# Fitting a nanobody to an ArsR family regulator

A lone cysteine sits amid the largely helical patch where a nanobody is modelled against its target, a bacterial ArsR family transcriptional regulator. All structures here are computed, and every verdict on binding is a prediction drawn from them, not a measurement.

Target sequence: MFIGISGISDIIIGASSLPDKLEYRKKSIYLCVMKQLEIFKALSNKTRLEILQWLKDPEASFPEQAHVSGFELGVCVGEIQRKAGLTQSTVSEYLSILQRAGLVTSTRVGQWTYYKRNDIAFDELSKIIQSDI

Starting nanobody: QVQLQESGGGLVQPGGSLRLSCAASGRTSFIVDMSWFRQAPGKEREFVAVADLVLDETFYADSVQGRFTVSRDDAKNTVYLQMNSLKPEDTAVYYCAILRVALGGRPHYYWGQGTQVTVSS

Predicted starting complex, target first:
Amino acid sequence: MFIGISGISDIIIGASSLPDKLEYRKKSIYLCVMKQLEIFKALSNKTRLEILQWLKDPEASFPEQAHVSGFELGVCVGEIQRKAGLTQSTVSEYLSILQRAGLVTSTRVGQWTYYKRNDIAFDELSKIIQSDI
Amino acid sequence: QVQLQESGGGLVQPGGSLRLSCAASGRTSFIVDMSWFRQAPGKEREFVAVADLVLDETFYADSVQGRFTVSRDDAKNTVYLQMNSLKPEDTAVYYCAILRVALGGRPHYYWGQGTQVTVSS
């Protein structure tokens, strides 16, 4: 018995009532694939990988933060910028790329934005890499 | 590995209601939709309803539109089928299905074992 990799037609079981919905399914599959690609593109940059490493153990990478105790909320954007040695616009762009890919989350308290590594996303990614490819 | 467990089937009188549940476990990342199909004796399996998780939309077969409602609990990876105003023609084994897109873009369907719904006086 062969589970094919052929197109969307292998997914449709049965009657004519489903064909009107085929275009929605094609769009959803496409968007899912684009989301998969976005994750790997976000990881394909040395500095973005370094940011993720720092956020994995922020106590090892950053000084005590001025406006919050510890790192429960994550690391303030300013501290990430200072450690990276990059412009605000570049760091902001990198954090946005990571966030759109679901690899970091942010929390805003007053005027300060804190970024945290999304550990659940990485646990899931390691499992799907091992199983799917 | 995606495992699906349906529940909530049973015997009900015409005009009655049932709620089916489908819980997904295992590798649940990149699920595109969760759907319900049914198969009556001697007939082909037919589409009933789908919850598209990417577009956040629901779609129904014409025969159940207005009577059945799909909902979901993303925290539990569970989709529900609320079946109201049940008719003898709704008698079937109801199957839950998940469309997952593996890395590399290949779609895969996973099916549950089915749950019997019988509408009879």
């Amino acid at each position: 018995m062969f589970i094919g990799i052929s197109g969307i037609s292998d997914i449709i079981i049965g009657a004519s009532s489903l064909p009107d919905k085929l275009e929605y399914r094609k769009k959803s599959i496409y968007l899912c694939v684009m989301k998969q690609l976005e994750i790997f593109k976000a990881l394909s940059n040395k500095t973005r990988l370094e940011i993720l490493q720092w956020l994995k153990d922020p106590e090892a990478s950053f000084p005590e933060q001025a406006h919050v105790s510890g790192f429960e909320l994550g690391v303030c954007v300013g501290e990430i910028q200072r450690k990276a040695g990059l412009t605000q616009s570049t760091v902001s762009e990198y954090l946005s790329i990571l966030q759109r890919a679901g690899l970091v989350t942010s929390t805003r308290v007053g005027q300060w934005t804190y970024y945290k590594r999304n550990d659940i996303a990485f646990d899931e990614l390691s499992k799907i890499i091992q199983s799917d490819i | 590995q995606v495992q699906l467990q349906e529940s909530g089937g049973g015997l009900v009188q015409p005009g009655g209601s049932l709620r089916l549940s489908c819980a997904a476990s295992g590798r649940t990342s990149f699920i595109v939709d969760m759907s319900w199909f049914r198969q009556a004796p001697g007939k082909e399996r037919e589409f009933v309803a789908v919850a598209d998780l990417v577009l956040d939309e629901t779609f129904y077969a014409d025969s159940v539109q207005g009577r059945f409602t799909v909902s979901r609990d993303d925290a539990k990876n569970t989709v529900y089928l609320q079946m109201n105003s049940l008719k003898p023609e709704d008698t079937a084994v109801y199957y839950c299905a998940i469309l997952r897109v593996a890395l590399g873009g290949r779609p895969h369907y996973y099916w549950g074992q089915g749950t019997q719904v019988t509408v009879s006086s």

Numbering runs sequentially along each chain, without an antibody scheme. Each candidate edits the template, the best nanobody so far. Edited residues always belong to the binder, and the residues they touch belong to the target.

## The CDR2 and CDR3 loops

Assume proline goes in place of Val54, which lies against target Ser28 and Leu31, and lysine in place of Arg100, which forms a salt bridge with Asp132. Is binding predicted to drop? No, it stays about level, and the template stands. Proline keeps both contacts while lysine has no steady partner, suggesting the bridge is dispensable here.

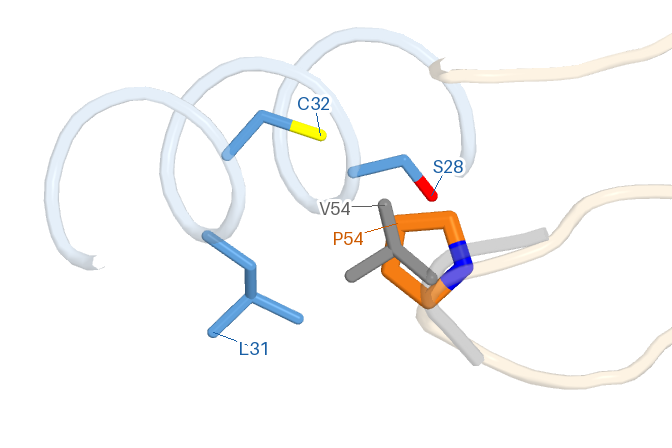
Proline in place of Val54 near target Ser28, Leu31 and Cys32, with the old side chain gray, the new orange and the target blue. Here and below, any dashes link polar atoms that lie close in one sampled model; the text follows the consensus of the predictions, so the two can differ.

Tyrosine in place of Phe59, which rests on target Tyr24, comes with glycine in place of Leu103, which nestles among Gln36, Phe40, Ile128, Ile129, Asp132 and Ile133. Would you agree that this improves on the template? The prediction disagrees: it is far worse. No reliable pose emerges, plausibly because glycine empties a largely hydrophobic pocket.

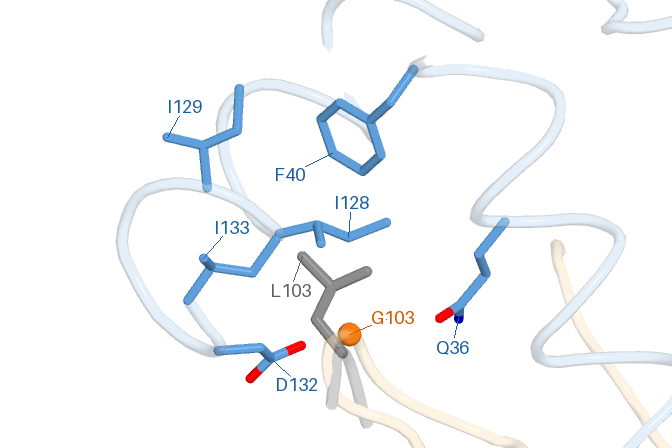
Glycine in place of Leu103, with target Gln36, Phe40, Ile128 and Ile133.

Is binding gained or reduced with threonine in place of Ala102, which touches target Gln36 and Asp132, and glutamate in place of Tyr109, which touches Ile11 and hydrogen-bonds to Arg25? Neither, by prediction, so the template stays. Threonine preserves alanine's contacts, including a backbone hydrogen bond to Gln36, while glutamate only grazes Arg25.

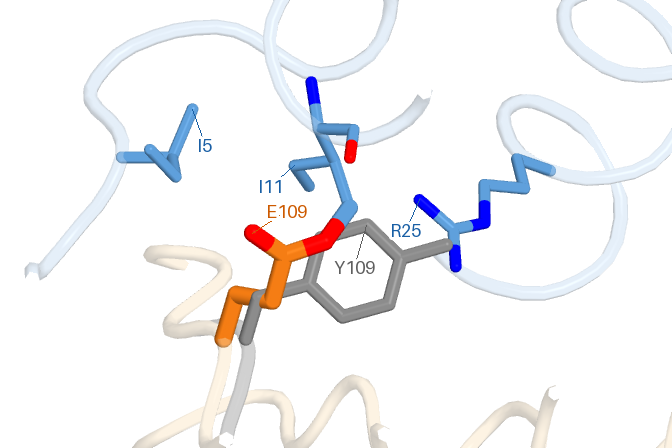
Glutamate in place of Tyr109, with target Ile5, Ile11 and Arg25.

## Across the helical face

Take leucine in place of Ser29 (touching target Glu124 and Ile128), isoleucine in place of Val32 (touching Ser28, Ile29 and Cys32) and tryptophan in place of Phe59 (touching Tyr24). Does this candidate gain or lose affinity? It gains predicted affinity and becomes the template. Leucine packs against both of serine's partners, isoleucine retains valine's, and tryptophan also reaches Leu18 and Lys21. Extra buried surface probably helps, though no single edit can claim the credit.

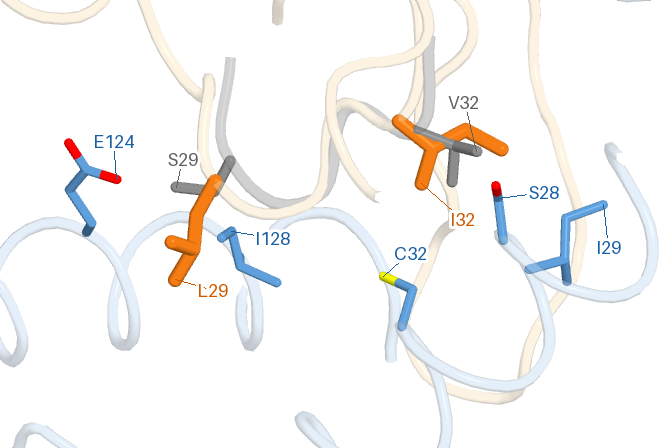
Isoleucine in place of Val32 and leucine in place of Ser29, with target Ser28, Ile29, Cys32, Glu124 and Ile128.

Suppose we put tyrosine in place of Asp33, which pairs with target Arg25, and alanine in place of Leu103, the pocket's occupant. Is binding predicted to drop? Yes, steeply. Tyrosine meets Leu22, Tyr24 and the Arg25 backbone but cannot form a salt bridge, and alanine packs only against Ile133. Either loss could be responsible.

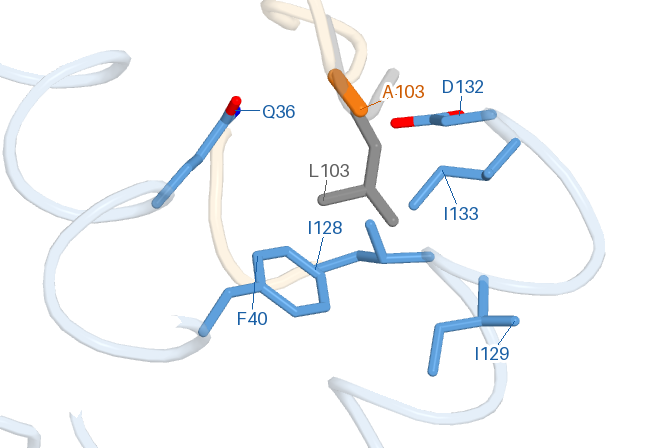
Alanine in place of Leu103, with target Phe40, Ile128, Ile129 and Ile133.

Would you call the binder better with leucine in place of Thr58, which has no steady contact, and glutamate in place of Tyr109, which hydrogen-bonds to target Arg25? The prediction does, and both edits carry forward. Leucine stays clear of the target, while glutamate now forms a salt bridge with Arg25. Charge pairing may help, but the earlier level result with glutamate suggests that context matters.

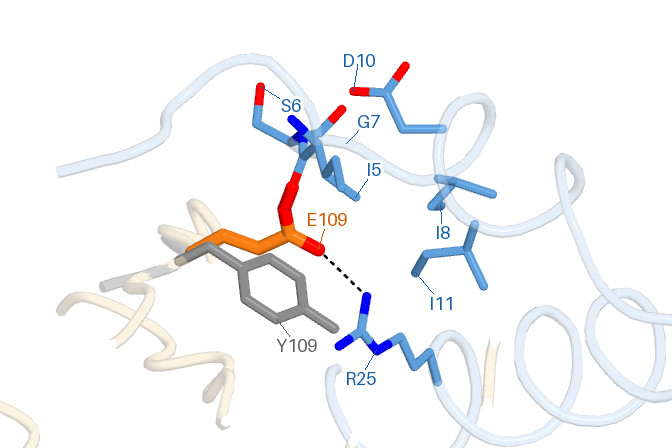
Glutamate in place of Tyr109, with target Ile8, Ile11 and Arg25.

Is binding gained or reduced with phenylalanine in place of Trp59, now resting on target Tyr24, and glycine in place of Leu103, still in its pocket? It is predicted to be greatly reduced. Phenylalanine keeps the Tyr24 contact, whereas glycine scarcely brushes the pocket, making the missing leucine the likelier cause.

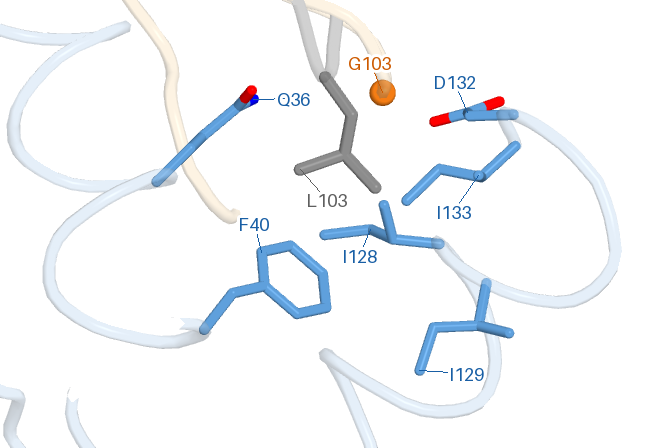
Glycine in place of Leu103, with target Gln36, Phe40, Ile128 and Ile133.

## The rim and the CDR1 loop

Consider asparagine in place of Gly26, which grazes target Glu124, and isoleucine in place of Gly105, which grazes Ile29, Val33 and Gln36. Does affinity rise or fall against the template? Predicted affinity falls sharply. With no dependable pose, contacts cannot explain it; these loops may need glycine's small size or flexibility.

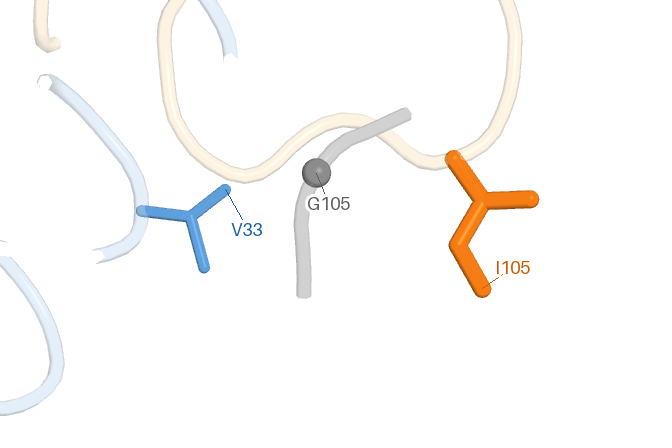
Isoleucine in place of Gly105 near target Val33, with the candidate laid onto the template's pose.

Assume valine goes in place of Thr28, which just reaches target Glu124, and arginine in place of Trp59, which lies on Tyr24. Is binding predicted to drop? No, it holds about level, and the template remains. Valine finds Met1, and arginine both packs against and hydrogen-bonds to Tyr24, so an aromatic ring seems optional there.

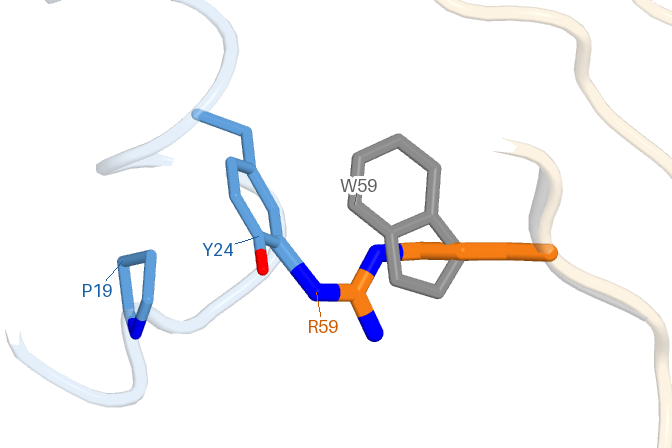
Arginine in place of Trp59 near target Pro19 and Tyr24, with the template laid onto the new pose.

Asparagine in place of Phe30, which spans target Cys32, Gln36, Ile39 and Ile128, joins lysine in place of Glu57, which has no steady partner. Is this a better binder? No, it is predicted to be much worse. Lysine barely reaches Tyr24, and asparagine loses both isoleucines, probably being too small and polar to cover them.

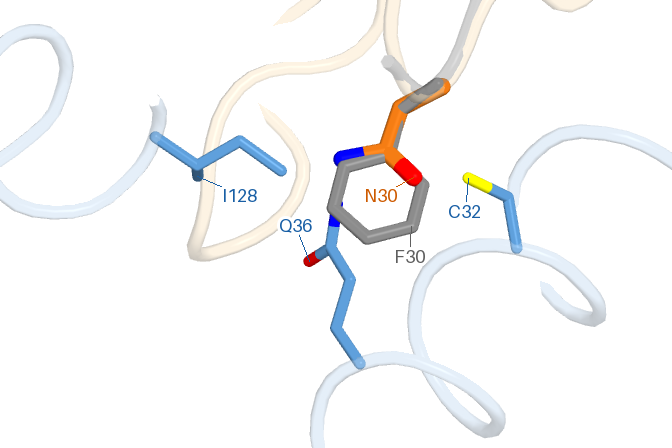
Asparagine in place of Phe30 near target Cys32, Gln36 and Ile128, with the template laid onto the new pose.

## Around the target's cysteine

Is binding gained or reduced with phenylalanine in place of Asp52, which touches target Tyr24 and hydrogen-bonds to Ser28, and alanine in place of Val101, which covers Ile29 and Cys32 and bonds to Gln36 through its backbone? The prediction is a large reduction. The nanobody adopts a different pose, with phenylalanine against Tyr24, Lys27 and Leu31 and alanine hardly engaged. Losing both hydrogen bonds and valine's packing probably unseats it.

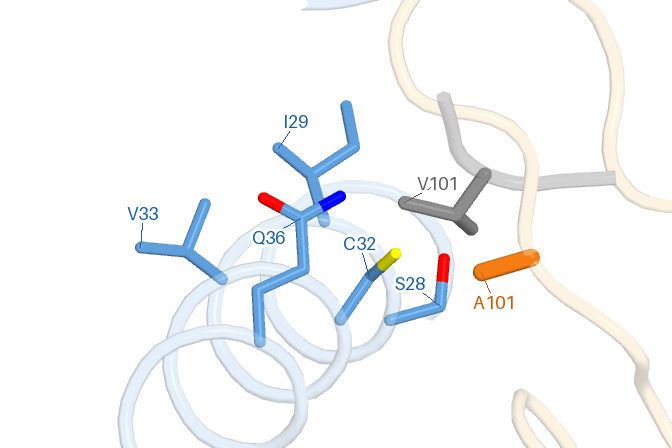
Alanine in place of Val101, with target Ser28, Ile29, Cys32 and Gln36.

Now try tryptophan in place of Phe30, beside target Cys32 and Ile39, and tyrosine in place of Leu103, in the pocket by Phe40. Does the candidate gain or lose affinity? It loses heavily in the prediction. Tryptophan misses Ile39, tyrosine keeps only Phe40 and Ile133, and backbone bonds from binder Ala102 and Gly104 to target Gln36 vanish. The larger rings may crowd the site.

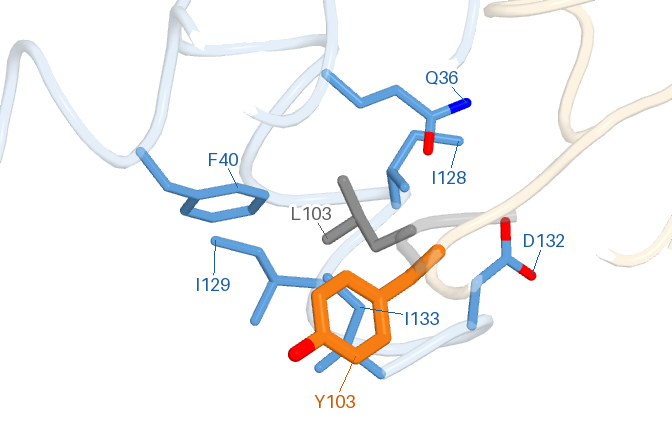
Tyrosine in place of Leu103, with target Gln36, Phe40, Ile128 and Ile133.

## The Arg25 side and the CDR3 loop

Suppose glutamate goes in place of Asp33, which engages target Tyr24 and Arg25, and methionine in place of His108, which has no steady contact. Is binding predicted to drop? No, it rises, and this becomes the template. Glutamate keeps the Arg25 bridge and releases Tyr24, methionine makes no lasting contact, and binder Thr28 gains a backbone bond to target Glu124. The longer acid may let the nanobody settle better, though methionine could contribute indirectly.

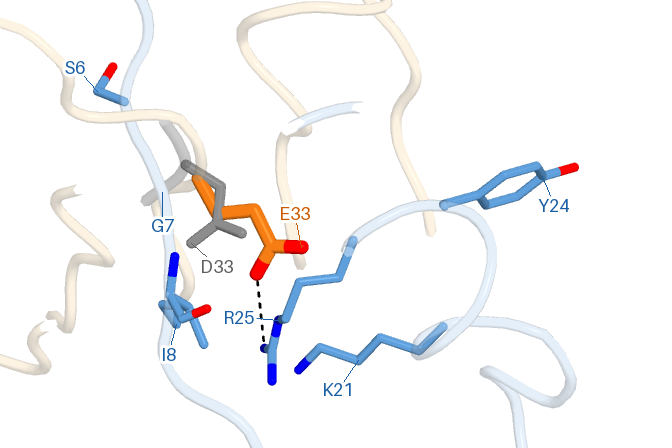
Glutamate in place of Asp33, with target Lys21, Tyr24 and Arg25.

Would you expect a better binder with proline in place of Glu33, the partner of target Arg25, and isoleucine in place of Leu103, which fills the Phe40 pocket? The prediction is a far worse one. No trustworthy pose forms. Proline removes the charge and constrains the backbone, while isoleucine branches differently, so either could be at fault.

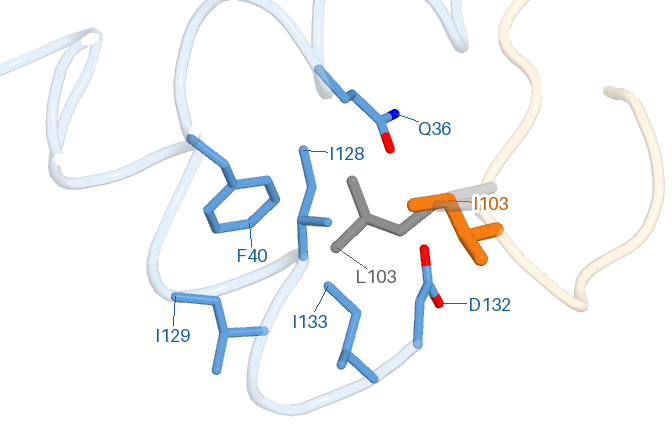
Isoleucine in place of Leu103, with target Phe40, Ile128, Ile129 and Ile133.

Is binding gained or reduced with threonine in place of Ile31 and leucine in place of Ile98, neither of which steadily touches the target? Predicted binding is about unchanged, and the template stays. The new side chains also lack steady contacts, which likely explains the tolerance.

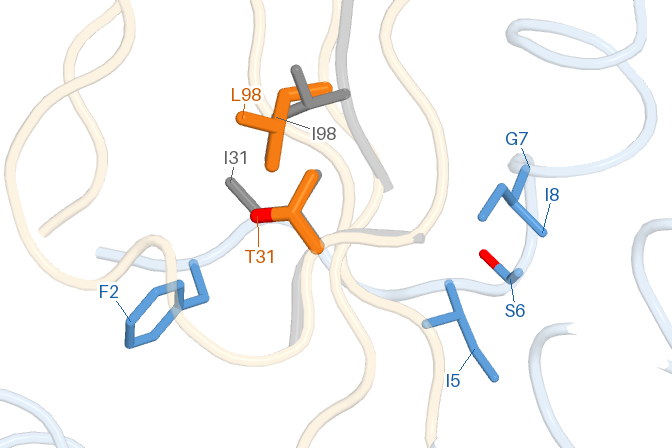
Threonine in place of Ile31 and leucine in place of Ile98, with target Phe2, Ile5 and Ile8.

Take aspartate in place of Glu33, bridged to target Arg25, and phenylalanine in place of Leu99, which packs against Ile8 and Arg25. Does affinity rise or fall? Predicted affinity falls, and the template stands. Aspartate keeps the bridge and bonds to Tyr24, but phenylalanine loses Ile8, and binder Thr28 and Leu29 lose hydrogen bonds to target Glu124. This fits a preference for the longer acid without isolating it.

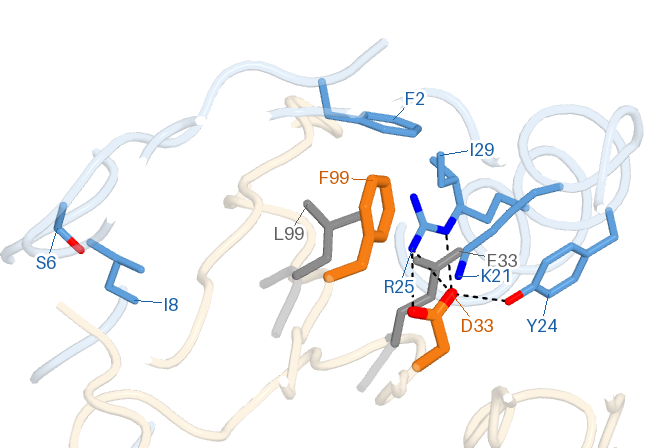
Phenylalanine in place of Leu99 and aspartate in place of Glu33, with target Ile8, Tyr24 and Arg25.

## What the target wants

The best design carries Leu29, Ile32, Glu33, Leu58, Trp59, Met108 and Glu109, and is predicted to bind far better than the start.

Final nanobody: QVQLQESGGGLVQPGGSLRLSCAASGRTLFIIEMSWFRQAPGKEREFVAVADLVLDELWYADSVQGRFTVSRDDAKNTVYLQMNSLKPEDTAVYYCAILRVALGGRPMEYWGQGTQVTVSS

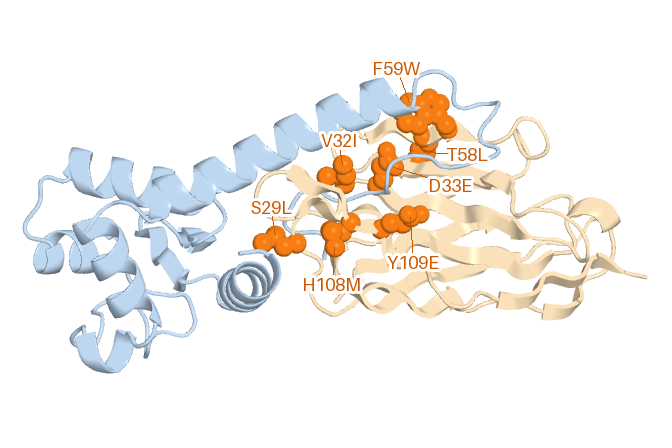
The final complex, with the target pale blue, the binder pale orange and side chains that differ from the start as orange spheres.

The predictions favor a hydrophobic core: binder Leu103 in the pocket lined by target Phe40, Ile128, Ile129 and Ile133, binder Phe30 across target Cys32, Ile39 and Ile128, and binder Ile32 and Val101 against target Ile29 and Cys32. Around it, they favor leucine at binder position 29 against target Ile128, an acid at 33 (apparently best as glutamate) facing target Arg25, binder Asp52 bonded to target Ser28, and a CDR3 backbone that bonds to target Gln36. Binder position 59 seems more permissive, and binder Glu109 has no steady contact in the final model.

Since the edits came in groups, individual blame remains an inference. Still, the predictions favor leaving Leu103 and Phe30 alone, and avoiding a neutral residue at 33, a smaller one at 101, or bulk at 52 and at glycines 26 and 105.